Side-chain edits at the interface of a nanobody with an Aureimonas DUF4174 protein

The target, a DUF4174 domain-containing protein from Aureimonas, has the sequence: MDFHLLAPVLLASGVAASAGSLDALRWENRVLLFVSSEGGAADAERQEAFLRGRERDLAERQMTVIAVRGQDVRVLAGKAPRDLSADALRRETRVGDAPFVAVLIGLDGGVKWTSRTPTPLDEINAVIDAMPMRRAGLDR

The starting nanobody has the sequence: QVQLVESGGGLVRTGGSLRLSCAASGSLTPILQTKWYRQAPGLQREWIATITSEGAVVYASSVEGRFTGSRENEETVYLYLNNLEPEDTAVYYCEVAELRVLRYYWGQGTQVTVSS

The predicted pose of the binder on its target:
């Protein structure tokens, strides 16, 4: 068995904002991650409000939704690893110092979209639905 | 030093068309996305369109069907504004997000004025 073929794929799969904490979700779920500091609390609340009552839409697109507020990590929808760390998620997604950042992570674990403002789910869904793999029907 | 420059604005009559461009100068790491916003006097900035590196192009409902976004190359995107109305009068801005560090860059804007 040639291990070189496996090792380069794993090492080369690191992209900007790759989240090692979320590796278990690779090829299982897309992730909507939004991260806020104290100054972004209103934006975080508005982002959550855009998602309320939309559980069917989230599930249909295999979405996990994670909110990080300060040091608090909440899983709002979908599958998630246990014991997620706010600091690790911030570091791994490289969200910087903005009061609020939303990040969409695709099935391959790569960052596909980002926003500094709360975004309606229909806009996020449009980005997901425009992805080549989603358009071709090669994923769920 | 990375700079984004919007250009292509101007004065047009109702029903006219313009092509805006957003060009990066300097060296950027791979670009994740370019977004277009506009801001009319006294109003909040309005998101118009998002163009991702993977080829997704999405629009705000207020401009869908009239505006078309495209990527020319890694450093330049266009926004085609068709069937312009006085309500489209604004300063148009682009925002670029880098892929590897999620750093954001903004241009200084280009003015679009639509007369009756």
């Amino acid at each position: 068995m040639d291990f070189h073929l496996l090792a380069p794929v794993l090492l080369a799969s690191g992209v900007a904002a790759s989240a090692g904490s979320l590796d278990a979700l690779r090829w299982e779920n897309r992730v909507l991650l939004f991260v806020s500091s104290e100054g972004g609390a209103a934006d975080a609340e508005r982002q959550e409000a855009f998602l309320r009552g939309r559980e069917r839409d989230l599930a249909e697109r295999q979405m996990t939704v994670i909110a990080v507020r300060g040091q608090d990590v909440r899983v709002l929808a979908g599958k998630a690893p246990r014991d997620l760390s706010a600091d690790a998620l911030r570091r791994e997604t490289r969200v910087g110092d903005a009061p609020f950042v939303a990040v969409l992570i695709g099935l391959d674990g790569g960052v596909k979209w980002t926003s500094r403002t709360p975004t309606p789910l229909d806009e996020i869904n449009a980005v997901i639905d425009a992805m080549p793999m989603r358009r071709a029907g090669l994923d769920r | 030093q990375v700079q984004l420059v919007e250009s292509g604005g101007g004065l047009v009559r109702t029903g006219g068309s313009l092509r805006l461009s957003c060009a990066a100068s300097g060296s950027l790491t791979p670009i994740l996305q370019t977004k277009w916003y506009r801001q009319a006097p006294g109003l909040q900035r309005e998101w118009i369109a998002t163009i991702t590196s993977e080829g997704a192009v999405v629009y705000a409902s207020s401009v869908e069907g009239r505006f078309t976004g495209s990527r020319e190359n890694e450093e330049t995107v266009y926004l085609y504004l068709n069937n312009l109305e006085p309500e489209d009068t604004a300063v148009y801005y682009c925002e670029v997000a880098e892929l590897r560090v999620l750093r954001y860059y903004w241009g200084q804007g280009t003015q679009v004025t639509v007369s009756s």

The site centres on the target segment V111 to R116, mostly a strand, flanked by the R94–V95 loop and a helix bearing E123, A126, V127 and A130. Initially, binder L32 lies along target V111 to T114, while binder Q33, K35 and Y104 hydrogen-bond to T114. Binder E54 pairs with target K112, CDR2 meets the helix, and CDR3 reaches the loop.

All structures and binding effects described here are computed, and none has been measured. Numbering is sequential along each chain and follows no antibody scheme. Edits are always to the binder, and each mutant is compared with the template, the best design so far.

1. With Q33->N/V101->E, predicted binding is reduced. In CDR1, the shorter N33 keeps its hydrogen bond to the backbone of target T114 but now packs against W113. In CDR3, E101 gains a salt bridge with target R94. The pose shifts, however, and binder K35 loses its own bond to T114, which may outweigh the new charge pair.

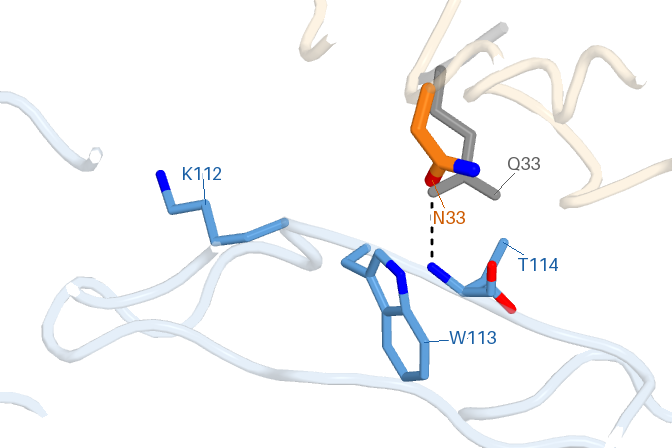
Q33->N beside target K112, W113 and T114, with the old side chain gray, the new one orange and the target blue. Here and below, any dashes link polar atoms that lie close in one sampled model; the discussion ignores those that don't recur across predictions.

2. Q33->N/V101->P also reduces predicted binding. N33 retains the backbone bond to target T114 without glutamine's packing, and P101 gives up a marginal contact with target R94. Asparagine, common to both mutants, may be too short here, although it is never tested alone.

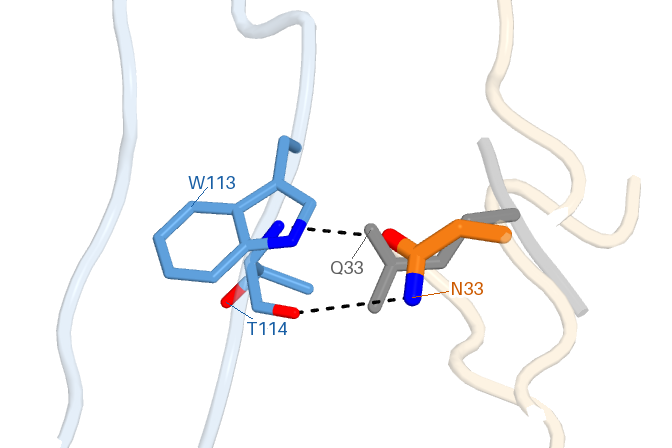
Q33->N beside target W113 and T114.

3. R100->S/V101->T improves predicted binding, and this mutant becomes the template. The hydrogen bond from binder position 100 to target R94 uses the binder's backbone and so survives, while T101 still only grazes R94. Binder L102 trades target V95 for V111. Removing a positive charge near R94 might help, but these small contact changes do not establish a cause.

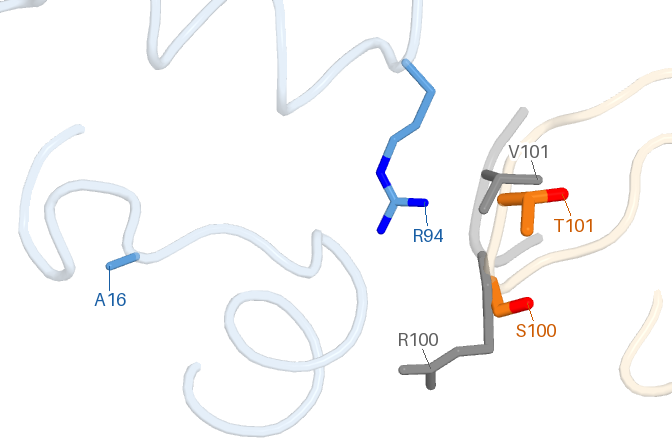
R100->S/V101->T near target A16 and R94.

4. After L32->I/E95->T/S100->Q, predicted binding is greatly reduced. I32, branched closer to the backbone than leucine, still covers target V111 to W113 but misses T114. In CDR3, T95 loses the salt bridge glutamate made with target R116, while Q100 keeps the backbone bond to R94. Either loss could contribute.

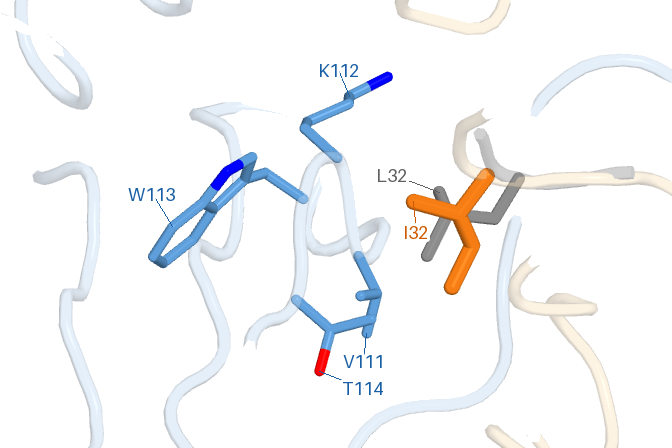
L32->I against target V111, K112, W113 and T114.

5. Predicted binding is sharply reduced by E54->L/L102->Y. Leucine cannot sustain the CDR2 salt bridge with target K112 and rests against P132 instead. Y102 touches the same target residues as leucine did, T93, R94 and V111, so its ring gains no new partner. The lost charge pair is the more visible explanation.

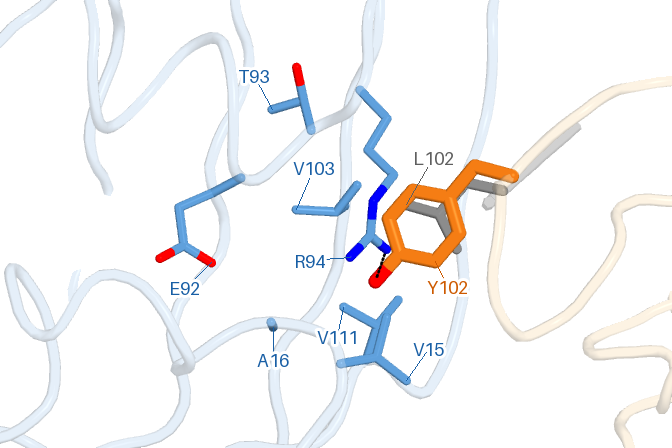
L102->Y among target residues including T93, R94, V103 and V111.

6. T52->Q/T101->N leaves predicted binding much reduced. Like the threonines they replace, Q52 only brushes target K112 and V127, and N101 brushes R94. Yet binder E54 loses its salt bridge with K112, and L102 its packing on R94. The longer glutamine may disturb its neighbour in CDR2.

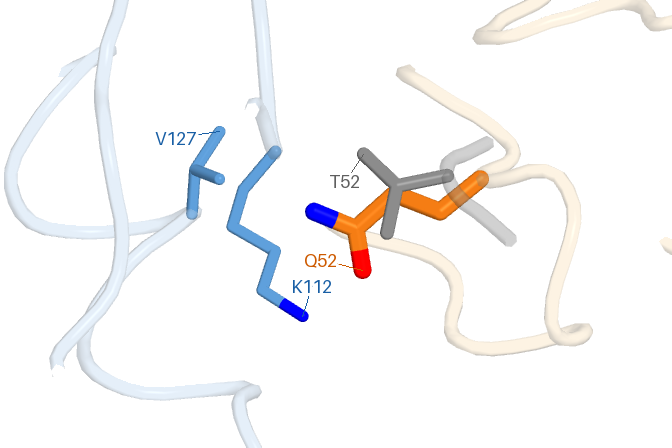
T52->Q near target K112 and V127.

7. For A56->W/T101->I, predicted binding is again strongly reduced. Alanine sat against target V127 and A130, whereas tryptophan leaves V127 and spreads over A130, M131 and P132. I101 stays peripheral. Binder E54 no longer packs on target K112, suggesting that bulk beside the helix unsettles CDR2.

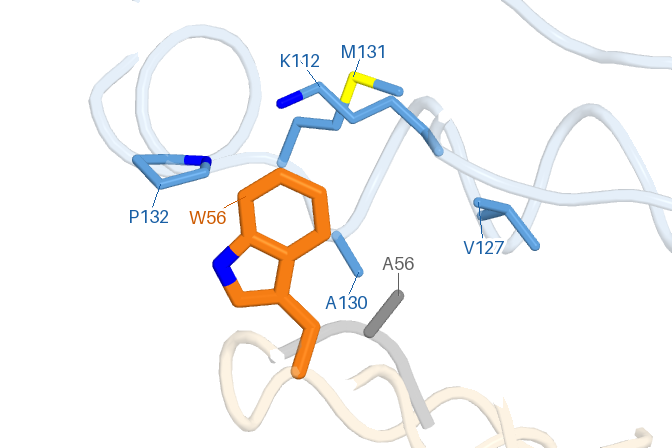
A56->W beside target K112, V127, A130, M131 and P132.

8. I31->G/Q33->E/S100->R improves predicted binding and is carried forward. Binder position 31 has no stable contact before or after. E33 packs against target W113 in place of glutamine's contacts with T114, and the restored R100 only skims R94. The larger change is indirect, as binder L99 takes over from L32 on target V111, K112 and W113. Glycine's flexibility may permit this exchange, but no single edit can be credited.

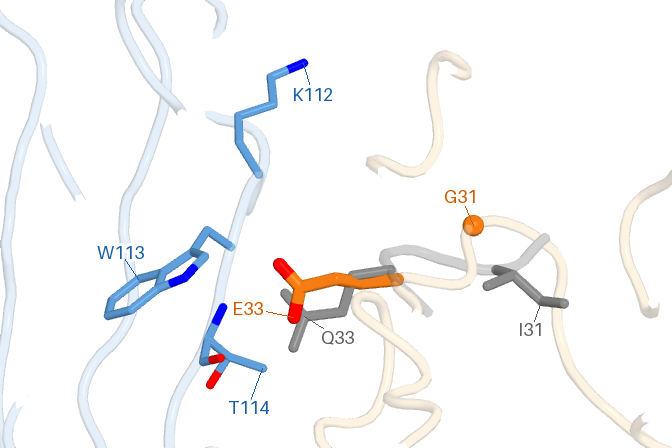
Q33->E and I31->G near target K112, W113 and T114.

9. Predicted binding is essentially unchanged by R100->E/Y104->S, and the template stands. E100 remains marginal, near target V15 and R94. Serine loses tyrosine's hydrogen bond to target T114 and its packing on T114 and R116. Those contacts may be dispensable, or the charge reversal may offset their loss.

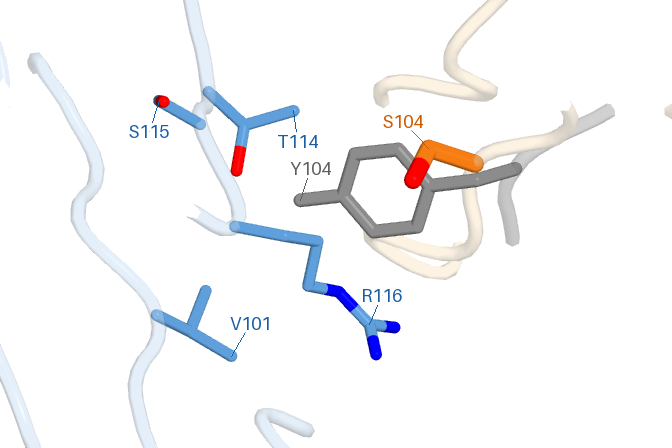
Y104->S beside target V101, T114, S115 and R116.

10. With K35->R/A56->G, predicted binding is severely reduced. R35 keeps lysine's bond to the backbone of target T114 and adds packing on S115, while G56, like alanine, scarcely touches A130. The contacts do not explain the decline.

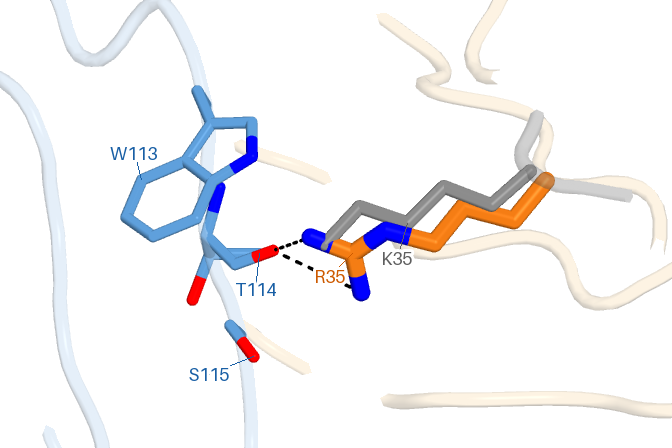
K35->R beside target W113, T114 and S115.

11. K35->R/A56->H likewise reduces predicted binding greatly. R35 behaves as before, H56 gains a hydrogen bond to target R135, and binder L102 leaves target V95. Two large declines sharing R35 suggest that its broad guanidinium group fits against the strand less well than lysine's compact amine.

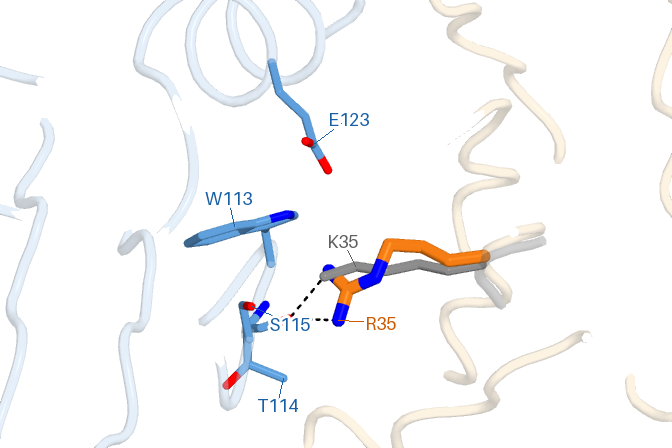
K35->R with target W113, T114, S115 and E123.

12. L99->I/T101->D/Y104->V gives greatly reduced predicted binding. No reliable pose emerges, so the new contacts are unknown. In the template, L99 spans target V111 to T114, T101 grazes R94, and Y104 engages T114 and R116. Since serine was tolerated at 104 and position 101 is peripheral, reshaping L99 is a plausible, unproven cause.

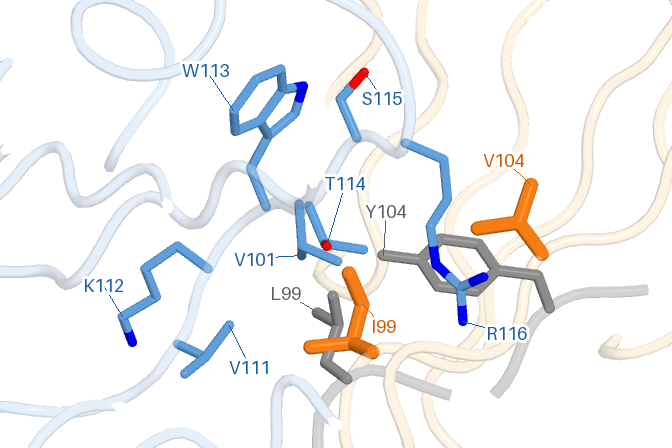
L99->I and Y104->V shown with target V101 and V111 to R116.

13. A56->G/R100->S leaves predicted binding about unchanged and is not retained. Both positions keep their faint contacts, with target A130 and R94 respectively. The tolerance of G56 here strengthens the case against R35 in mutant 10.

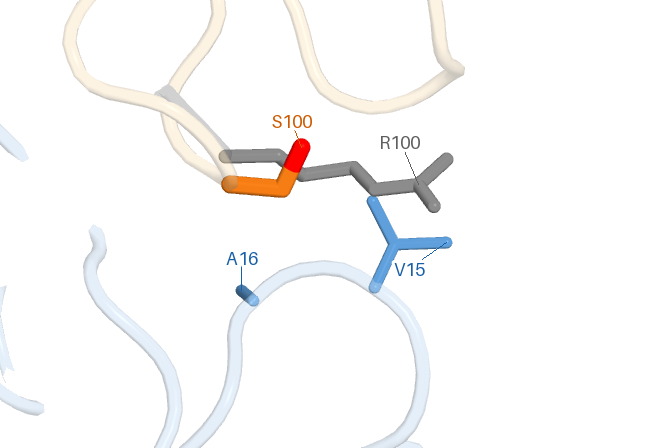
R100->S near target V15 and A16.

14. Predicted binding is improved by A56->G/V58->G, which becomes the template. G56 remains at the edge of target A130, and G58 gives up valine's packing on A126 and V127. Binder T50 now meets V127, and Y104 adds target S115. Trimming CDR2 may let the helix settle closer. The preceding mutant points to position 58, although the two glycines could act together.

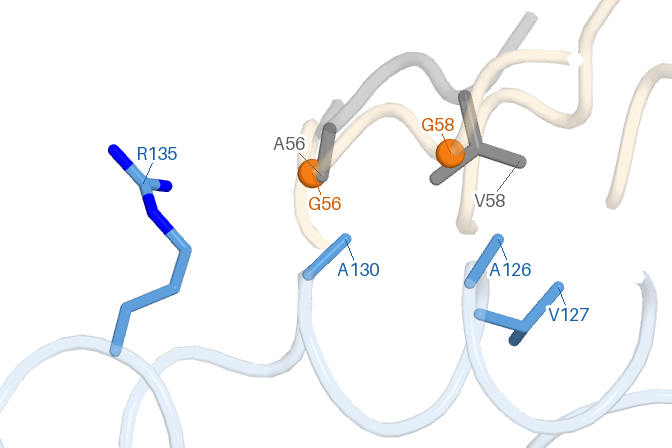
V58->G and A56->G facing target A126, V127, A130 and R135.

15. Under E95->Y/A97->Q, predicted binding is heavily reduced. Binder position 95 has no lasting contact in either form, while Q97 turns alanine's light touch on target T114 into a hydrogen bond. Binder K35 gains a salt bridge with target E123 but loses W113 and the T114 backbone, and L102 leaves target V103. Glutamine may crowd out better interactions.

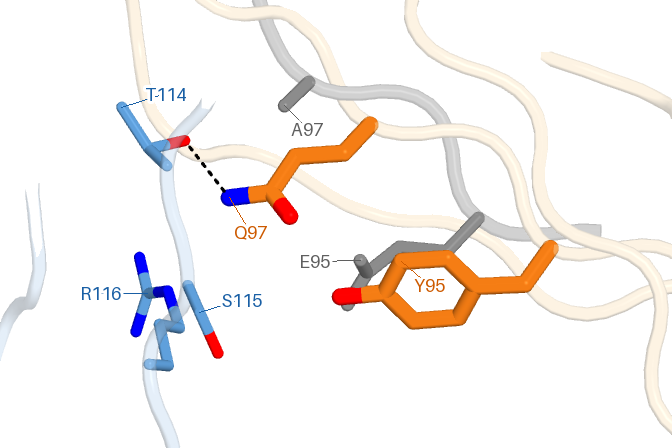
A97->Q and E95->Y near target T114, S115 and R116.

16. G58->L/L99->K greatly reduces predicted binding. The complex cannot be modelled confidently, so any explanation is tentative. Leucine returns bulk to a position facing target A126 and A130, and lysine puts a positive charge where L99 covered V111 to T114, including the like-charged K112. Either could be disruptive.

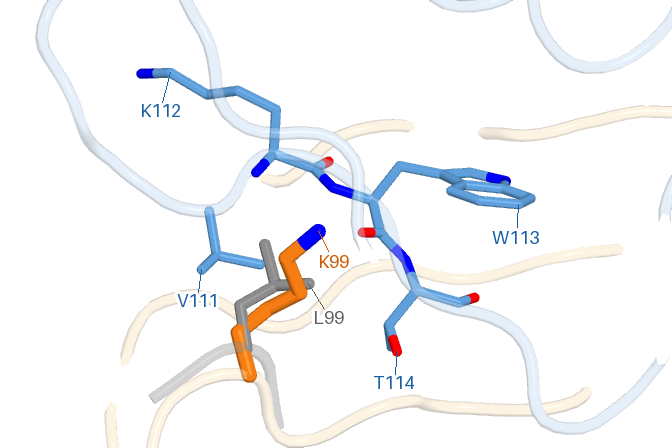
L99->K, laid onto the template's pose, against target V111, K112, W113 and T114.

17. With R100->E/Y104->Q, predicted binding is practically unchanged, and the template is kept. E100 hardly touches target R94. Q104 still packs on target R116 but loses T114 and S115, while binder L102 gains a backbone hydrogen bond to R116, perhaps compensating.

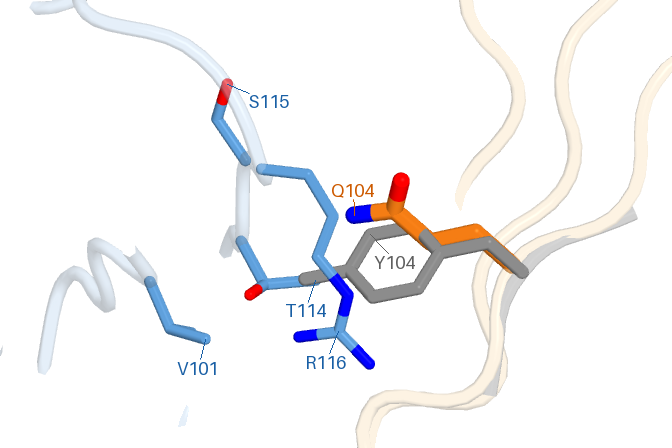
Y104->Q beside target V101, T114, S115 and R116.

The best design is mutant 14, which carries I31->G/Q33->E/A56->G/V58->G/V101->T relative to the start. Its predicted binding is greatly improved, and its interface is modelled with confidence.

Its sequence is: QVQLVESGGGLVRTGGSLRLSCAASGSLTPGLETKWYRQAPGLQREWIATITSEGGVGYASSVEGRFTGSRENEETVYLYLNNLEPEDTAVYYCEVAELRTLRYYWGQGTQVTVSS

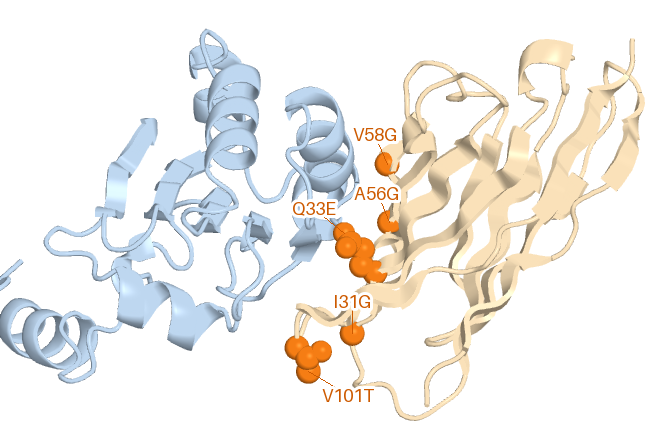
The final complex, with the target pale blue, the binder pale orange and side chains that differ from the start as orange spheres.

The predictions favor a binder anchored on target V111 to T114. Leucine at binder position 99 covers this stretch, while E33 and K35 pack against target W113 and hydrogen-bond to the T114 backbone. An acidic side chain at binder 54 complements target K112, and L102 supplies hydrophobic contact with target V95, V103 and T114. Facing the helix, glycines at binder 56 and 58 are favored, with T50 against target V127 and W47 against E123. Binder positions 100 and 104 appear more permissive.

The predictions argue against arginine at binder 35, asparagine at 33, replacing L99 or E54, and enlarging positions 52, 56, 58 or 97, although each was tested only alongside other edits. New hydrogen bonds and salt bridges appear to offer little when they displace the existing contacts with the strand.